# Side-chain requirements for a nanobody against YabP

A protein surface made largely of β-strands poses a mixed chemical problem: its exposed backbone groups need well-aligned hydrogen-bond partners, while nonpolar side chains lie close to charges that are costly to bury. The site examined here, on the sporulation protein YabP from Eubacteriales, was of this kind.

Target sequence: MDDIKAAKTKPHSINLEGREKLYITGITDVDSFNDTTVIVGTQMGELVIKGEELSISNLDVENGDVMIKGLIHSMVYESKAVNKSEKGFFKSLFK

Starting nanobody: QVQLVESGGGLVQAGGSLRLSCAASGSTFSISLMGWYRQAPGKQRDFLAVILRDGQTNYADSVKGRFTISRDNAKNTAYLQMNSLKVEDTAVYYCAALKRGEIRNSYWGQGTQVTVSS

Backbone model:
Amino acid sequence: MDDIKAAKTKPHSINLEGREKLYITGITDVDSFNDTTVIVGTQMGELVIKGEELSISNLDVENGDVMIKGLIHSMVYESKAVNKSEKGFFKSLFK
Amino acid sequence: QVQLVESGGGLVQAGGSLRLSCAASGSTFSISLMGWYRQAPGKQRDFLAVILRDGQTNYADSVKGRFTISRDNAKNTAYLQMNSLKVEDTAVYYCAALKRGEIRNSYWGQGTQVTVSS
Repeated sequence: MDDIKAAKTKPHSINLEGREKLYITGITDVDSFNDTTVIVGTQMGELVIKGEELSISNLDVENGDVMIKGLIHSMVYESKAVNKSEKGFFKSLFK
Repeated sequence: QVQLVESGGGLVQAGGSLRLSCAASGSTFSISLMGWYRQAPGKQRDFLAVILRDGQTNYADSVKGRFTISRDNAKNTAYLQMNSLKVEDTAVYYCAALKRGEIRNSYWGQGTQVTVSS
């Protein structure tokens, strides 16, 4: 049996209530937001959220949590579950 | 390291205005966002507003239309303009900054007291 000794931060999770309240844990960045698009960095990759009348109702930078309100249309990860430094490397290869 | 220092708090009459400042120093190039929070006695810390490096802003519903966040990237300073103040706005106001990275690196100031009297 292998012991896992790596330090861990809060796991990434998504909880969506009524397509109108979106709670996300394990974020590492807020890359962009407006009323139709919110883009957050997570431990599991960049997450693109599309919707209508989107706003951030709470941002807990200490714990890496965000609450988004508005009508949610989609939530799409832009890359495999890799860390952000590896994602940046792949992007640089395609420029 | 990033250090944050808030200023501009004080005593103000209801209906009045205050402008808070948050000066960042140290390795500030990597700051991706700055935000304002407040904590009244016995309550949890409340999110108020956030501003990204490119100037995009977002506000909690409780302060929309009354508070305005801005930043001066040349001075590494964020501001919170607070208008139409109410007694319930009485709290310690904190500035926070987030650095880009895989793991959360948040920084907080010591806070500045805002007291709104009727």

All structures were computed, and each effect on binding came from a computational score of the interface, not from an experiment. Residues are numbered sequentially along each chain, not by an antibody scheme. Each candidate was made from, and compared with, the best design so far, called the template.

## CDR2 and CDR3 along the target strands

The first candidate, Q56D+T57D, altered two neighbors in the binder's CDR2. Gln56 had hydrogen-bonded to target Ser32 and the backbone of target Phe33, and also rested against that phenylalanine, which Thr57 only grazed. The candidate scored far below the starting design. No reliable binding mode emerged, so its contacts could not be read. Two adjacent carboxylates may have been poor partners for an aromatic patch on an already acidic site.

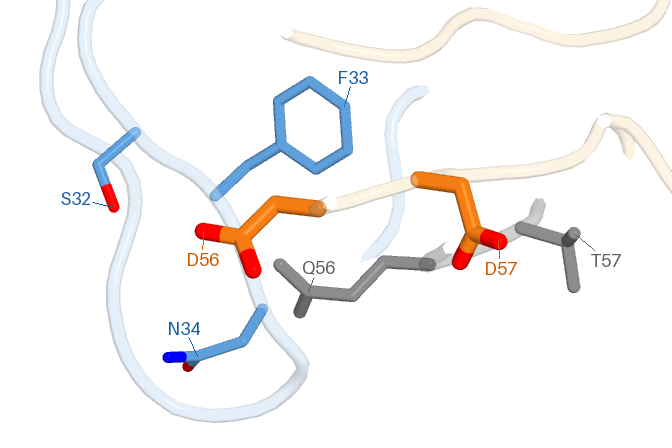
Q56D+T57D beside target Ser32, Phe33 and Asn34, with old side chains gray, new ones orange and target residues blue. Dashes in these pictures mark polar contacts in a single prediction; the text follows the consensus of the predictions, so the two can differ.

N58S+I103L paired a CDR2 change with one in CDR3. Binder Asn58 had contacted target Phe33, Ser55 and Ile56 and bonded to the Ile56 backbone, while Ile103 had brushed target Thr28. The result was a predicted gain, and this became the template. Ser58 kept all but the Ser55 contact, Leu103 found no consistent partner, and Gln56 lost its bond to target Ser32. Serine may have made the same backbone bond with less crowding, though neither change was tested alone.

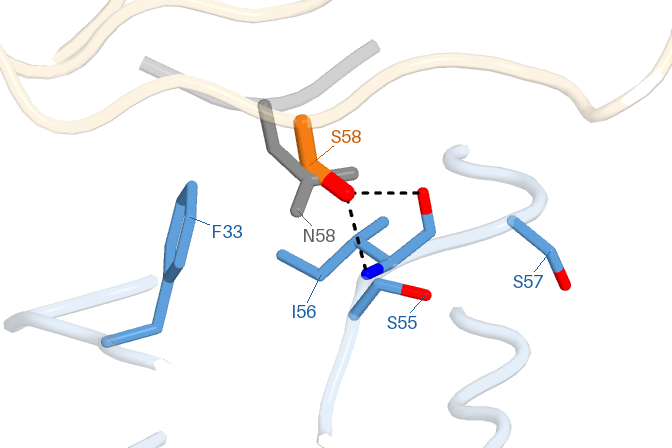
N58S beside target Phe33, Ser55, Ile56 and Ser57.

S32A+S58D replaced two binder serines: Ser32 in CDR1, hydrogen-bonded to target Asp29, and Ser58, bonded to the backbone of target Ile56. The calculation strongly disfavored the pair and could not place the nanobody with confidence. Alanine has no hydroxyl to offer, and aspartate would bring a charge against nonpolar residues, so either could have been responsible.

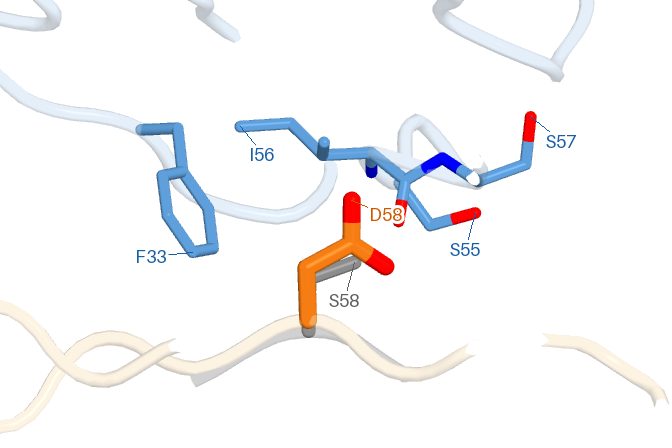
S58D laid onto the template's pose, with target Phe33, Ser55, Ile56 and Ser57.

S58R changed only the serine lying against target Phe33 and Ile56. It was predicted to destabilize the complex severely. The model settled on no dependable pose, suggesting that a long, charged side chain could not be accommodated so close to the target strands.

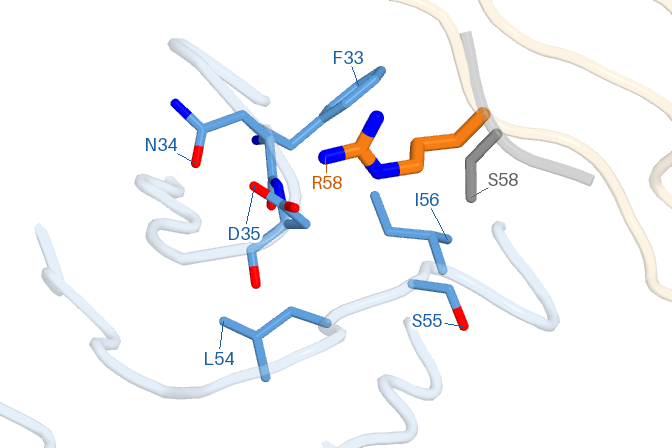
S58R among target Phe33, Asn34, Asp35, Ser55 and Ile56.

L52W+R100Y introduced two aromatic rings. Leu52 in CDR2 had covered target Val30, Ser32 and Phe33, and Arg100 in CDR3 had formed salt bridges with target Asp29 and Asp31. The candidate came out behind in the prediction. Trp52 lay against target Asp31, Ser32 and Ile56, and Tyr100 made no lasting contact. Leu103 gained packing, but binder Ser32, Leu33 and Val50 each lost an interaction. The missing salt bridges and the bulk of tryptophan were both plausible causes.

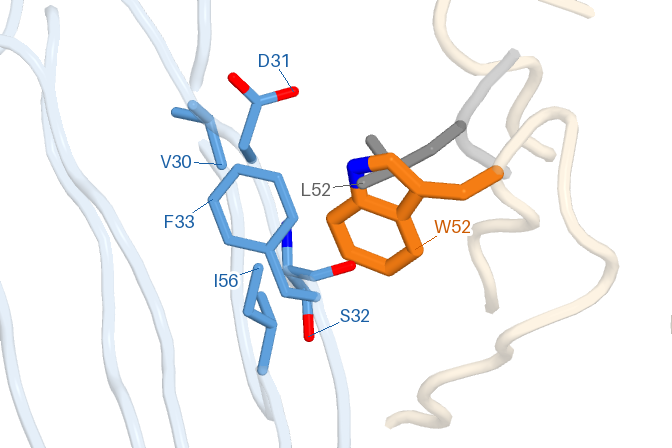
L52W with target Val30, Asp31, Ser32, Phe33 and Ile56.

S58N+S106N put asparagine in place of Ser58, beside target Phe33 and Ile56, and of CDR3 Ser106, which touched target Val61. A large predicted loss followed. Binder Asn58 regained target Ser55, while Asn106 bonded to the backbone of target Val61 and reached Glu62. These added contacts did not explain the loss.

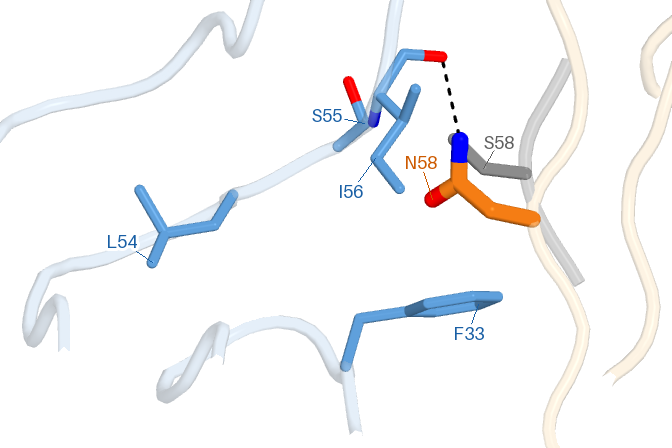
S58N next to target Phe33, Leu54, Ser55 and Ile56.

## The loops around target residues 27 to 33

S32H exchanged the CDR1 serine that bonded to target Asp29. It was predicted to stabilize the complex and was carried forward. His32 hydrogen-bonded to the backbone of target Val30 and leaned on Asp31. Elsewhere, Gln56 reached target Asn34, Leu98 met target Val61 and Arg100 bonded to the target Asp31 backbone, although Val50 left target Leu59. The imidazole probably had the length and geometry to engage the strand backbone directly.

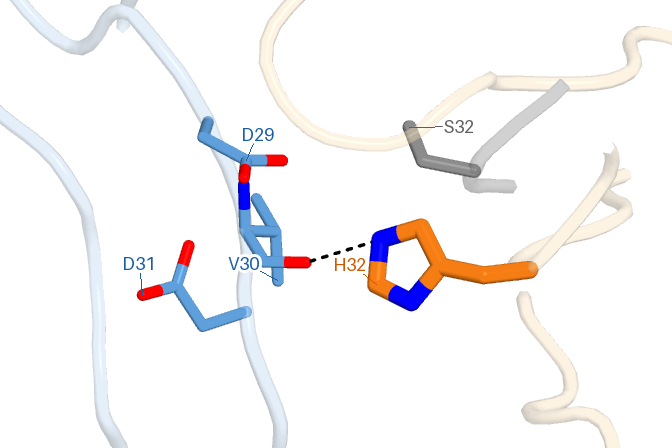
S32H facing target Asp29, Val30 and Asp31.

S58L+R104E altered Ser58, still bonded to the backbone of target Ile56, and CDR3 Arg104, which skimmed target Thr9 and Val61. This candidate fell far behind the template in the prediction. Its placement was uncertain. Leucine adds bulk and cannot form a side-chain hydrogen bond, but the charge reversal may also have contributed.

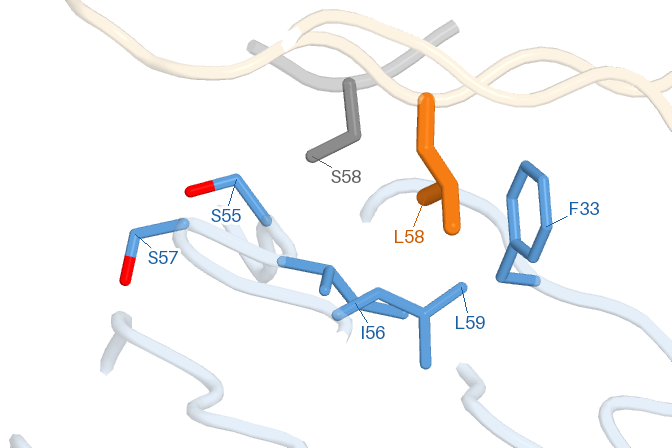
S58L with target Phe33, Ser55, Ile56, Ser57 and Leu59.

L103K+R104E combined the same replacement of the lightly engaged Arg104 with a lysine next door. In the current template, Leu103 nestled against target Ile27, Thr28 and Val61 and shared a main-chain hydrogen bond with Thr28. The pair scored far below the template. Lys103 held no stable contact, Glu104 only grazed target Lys5, and Gly101 lost its backbone bond to target Asp29. Removing a nonpolar anchor may have loosened this stretch of CDR3.

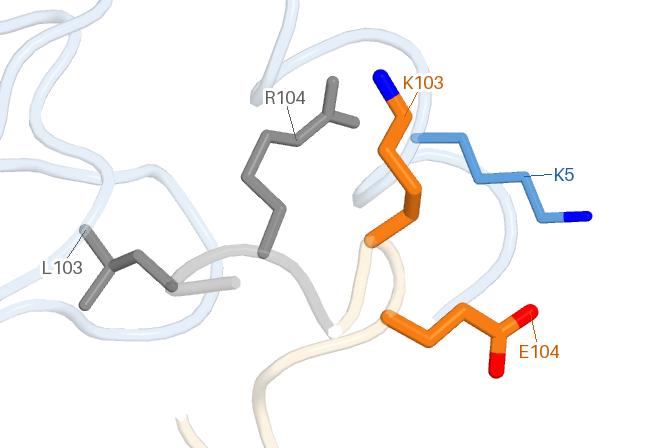
L103K+R104E near target Lys5, with the template laid onto the new pose.

S58N+L103I restored two starting residues, replacing the serine on target Phe33 and Ile56 and the leucine on target Ile27, Thr28 and Val61. The reversion was heavily disfavored by the calculation. Both positions kept their partners, and binder Asn58 added target Ser55, but Phe47 lost target Ile56 and Leu98 lost target Val61. Small differences in shape may have disturbed the surrounding packing.

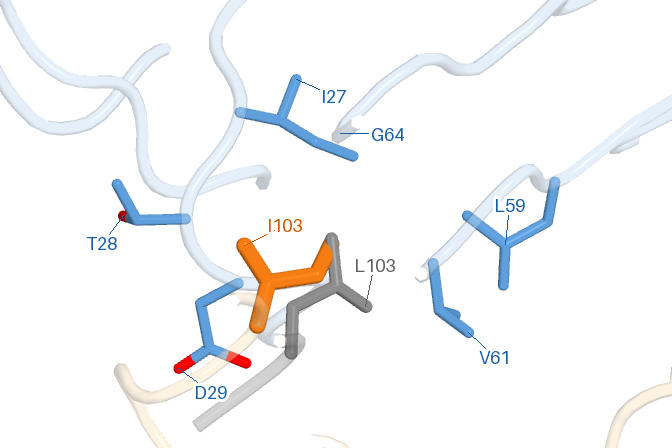
L103I among target Ile27, Thr28, Asp29, Leu59, Val61 and Gly64.

T57S+L98S shortened Thr57, at the fringe of target Phe33, and CDR3 Leu98, which rested on target Val61. The candidate scored above the template and replaced it. Binder Ser57 remained peripheral and Ser98 had no regular partner. However, Glu102 gained a main-chain bond with target Thr28, Arg104 reached target Asn63 and Val50 recovered target Leu59, while His32, Phe47 and Gln56 shed some packing. A smaller residue at 98 may have let CDR3 settle along the strand, though the two changes were not separated.

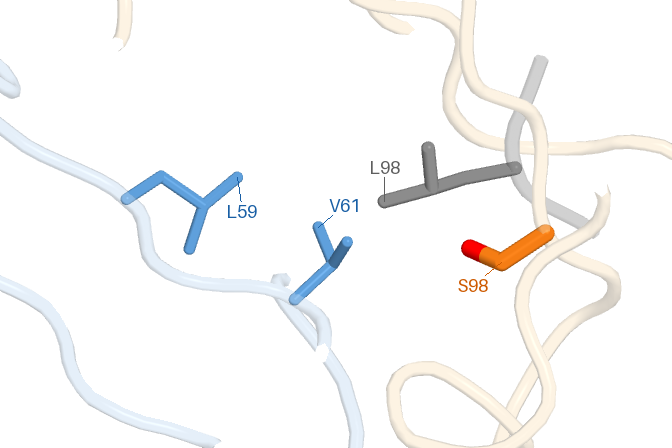
L98S beside target Leu59 and Val61.

## The nonpolar patch at target Val30, Phe33 and Leu59, and its rim

L33F+L52V enlarged CDR1 Leu33, which spanned target Val30 and Leu59, and trimmed Leu52, which lay on target Ser32 and Phe33. The outcome was a predicted loss. The new phenylalanine contacted target Leu59 and Val61 but not Val30, and Val52 kept only target Phe33. Gains at Phe47, Gln56 and Arg100 apparently did not offset the altered packing.

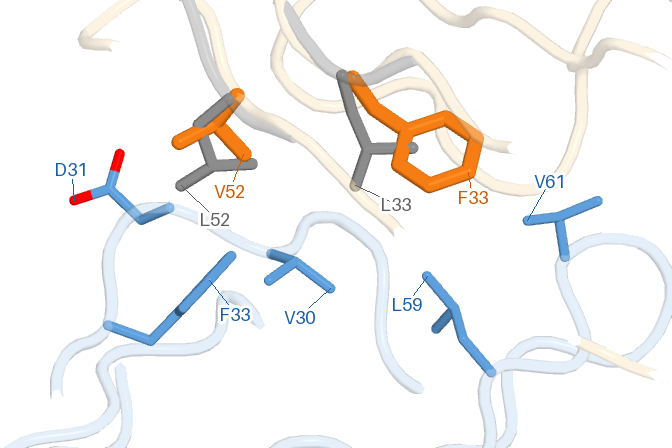
L33F+L52V with target Val30, Asp31, Phe33, Leu59 and Val61, the template laid onto the new pose.

L52E+G101Y replaced the same leucine on target Ser32 and Phe33, along with CDR3 Gly101, whose backbone bonded to target Asp29. It came out far behind in the prediction. Tyr101 preserved that bond and added packing on Asp29, whereas Glu52 retained only target Phe33 and Leu33 lost target Leu59. A carboxylate against an aromatic ring, or the loss of glycine's flexibility, could have accounted for this.

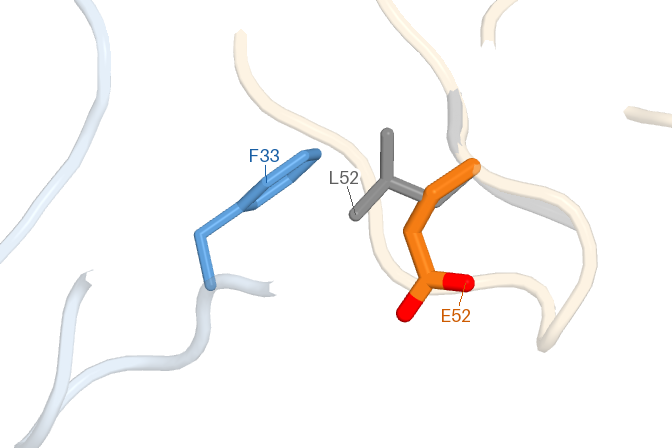
L52E beside target Phe33, with the template superposed on the new pose.

L33V shortened the binder side chain spanning target Val30 and Leu59. It scored about level with the template, which was retained. Val33 made only glancing contact with target Asp29, Val30 and Leu59, but Leu52 now reached target Val30 and His32 lay against target Asp31. These neighbors seemed to compensate for the smaller aliphatic group.

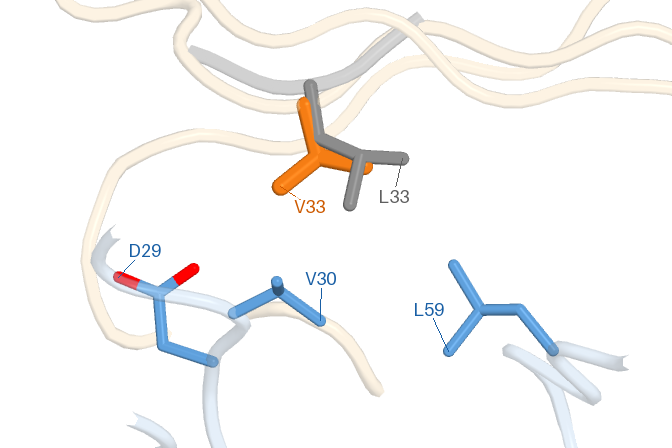
L33V with target Asp29, Val30 and Leu59.

H32Y substituted a phenol for the imidazole, which by then bonded to the backbones of target Val30 and Asp31. The change was predicted to destabilize the complex. Tyr32 formed no persistent contact, Leu33 lost both its partners and Val50 left target Phe33, despite gains that included a salt bridge from Arg53 to target Asp29. Histidine's value therefore probably lay in the placement of its ring nitrogens more than in aromaticity.

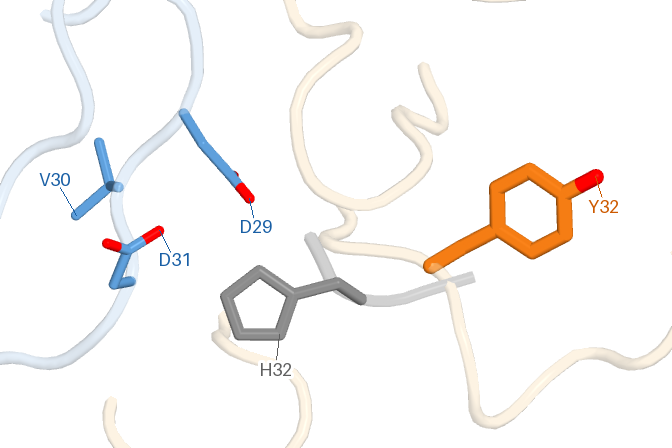
H32Y opposite target Asp29, Val30 and Asp31.

L33Y+R104P changed Leu33, on target Val30 and Leu59, and Arg104, which now bonded to the backbone of target Lys8 and contacted Asn63 and Gly64. The predicted loss was large. Tyr33 kept only target Leu59, while Pro104 moved onto target Val30 and Leu59. Glu102 lost its bond to target Thr28 and Leu103 left target Ile27, suggesting that proline, the larger ring or both had redirected CDR3.

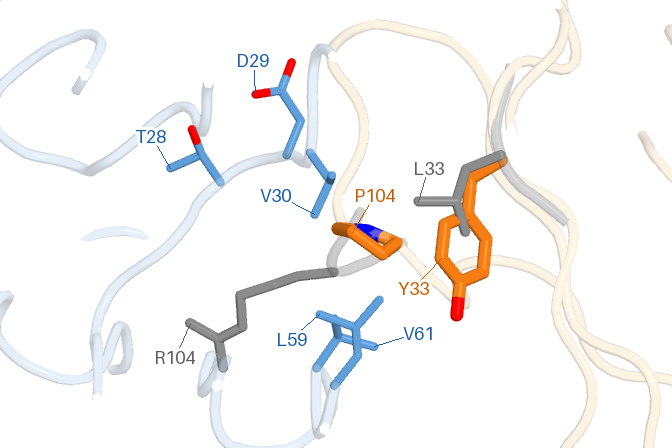
L33Y+R104P with target Thr28, Asp29, Val30, Leu59 and Val61, the template laid onto the new pose.

L33S placed a small polar group where leucine had met target Val30 and Leu59. It scored below the template. Ser33 made no sustained contact, and no neighbor filled in as had happened with valine, so the likely cost was the loss of nonpolar packing.

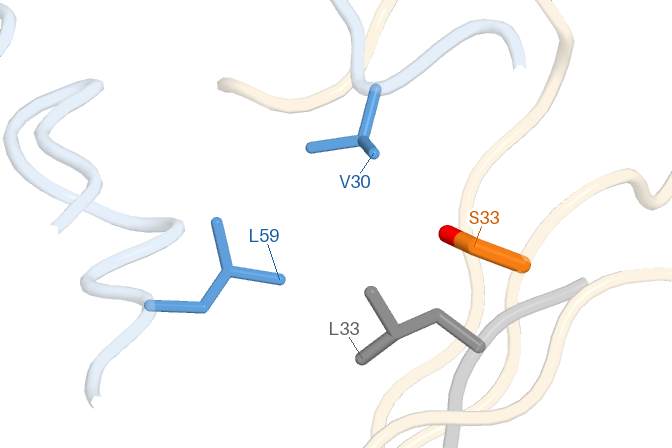
L33S beside target Val30 and Leu59.

H32S+L103Y replaced the histidine bonded to the target Val30 and Asp31 backbones and the leucine seated on target Ile27, Thr28 and Val61. The calculation disfavored it by a wide margin. Binder Ser32 was disengaged, and Tyr103 shifted to target Thr28, Asp29 and Val30, bonding to the Val30 backbone. Main-chain pairing with target Thr28 disappeared, as did the packing of Arg104. Both loops appeared to have lost their seating, and neither change could be singled out.

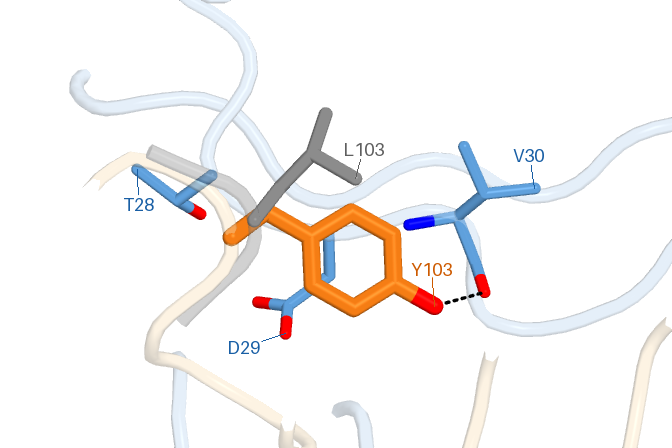
L103Y along target Thr28, Asp29 and Val30, with the template superposed on the new pose.

## The interface as a whole

The best design carried S32H+T57S+N58S+L98S+I103L. It scored far above the starting nanobody, and its interface was predicted with confidence.

Final sequence: QVQLVESGGGLVQAGGSLRLSCAASGSTFSIHLMGWYRQAPGKQRDFLAVILRDGQSSYADSVKGRFTISRDNAKNTAYLQMNSLKVEDTAVYYCAASKRGELRNSYWGQGTQVTVSS

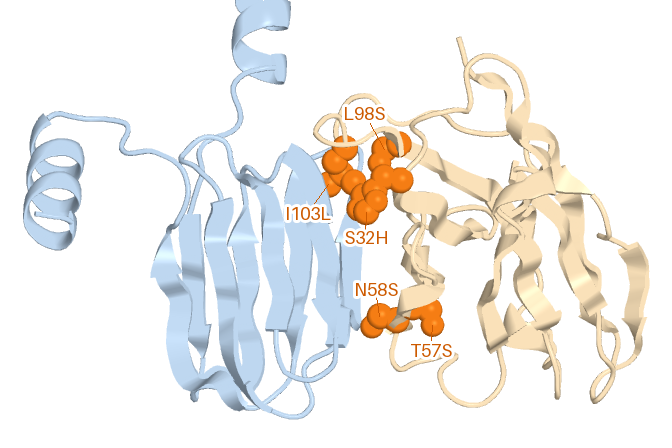
The final complex, with the target pale blue, the binder pale orange and side chains that differ from the start as orange spheres.

The predictions favored a binder that hydrogen-bonded to the target's backbone while covering its nonpolar side chains. Histidine at binder position 32, supported by single changes, engaged the backbone of target Val30 and Asp31. A small serine at 58 did the same at target Ile56, and every candidate that replaced it did much worse, although only arginine was tested alone. In CDR3, the main chain of residues 101 to 103 bonded to target Thr28 and Asp29, with Leu103 against target Ile27 and Val61 and Arg104 beside target Asn63. Serines at 57 and 98 were favored as a pair, despite making little direct contact.

Over the nonpolar patch, the calculation preferred medium-sized aliphatic residues: leucine or valine at binder position 33 and, on the evidence of paired changes, leucine at 52. Binder Tyr37, Phe47, Val50 and Trp108 completed the surface around target Leu59 and Val61, and Asp61 formed a salt bridge with target Lys69, but none of these was varied.

The predictions went against tyrosine at 32 and serine at 33. They also disfavored candidates with aromatic rings at 33, 52 or 103, or new charges at 52, 56 to 58, 103 or 104, mostly in combined changes. Close fit along the strands appeared to matter more than additional contacts or salt bridges.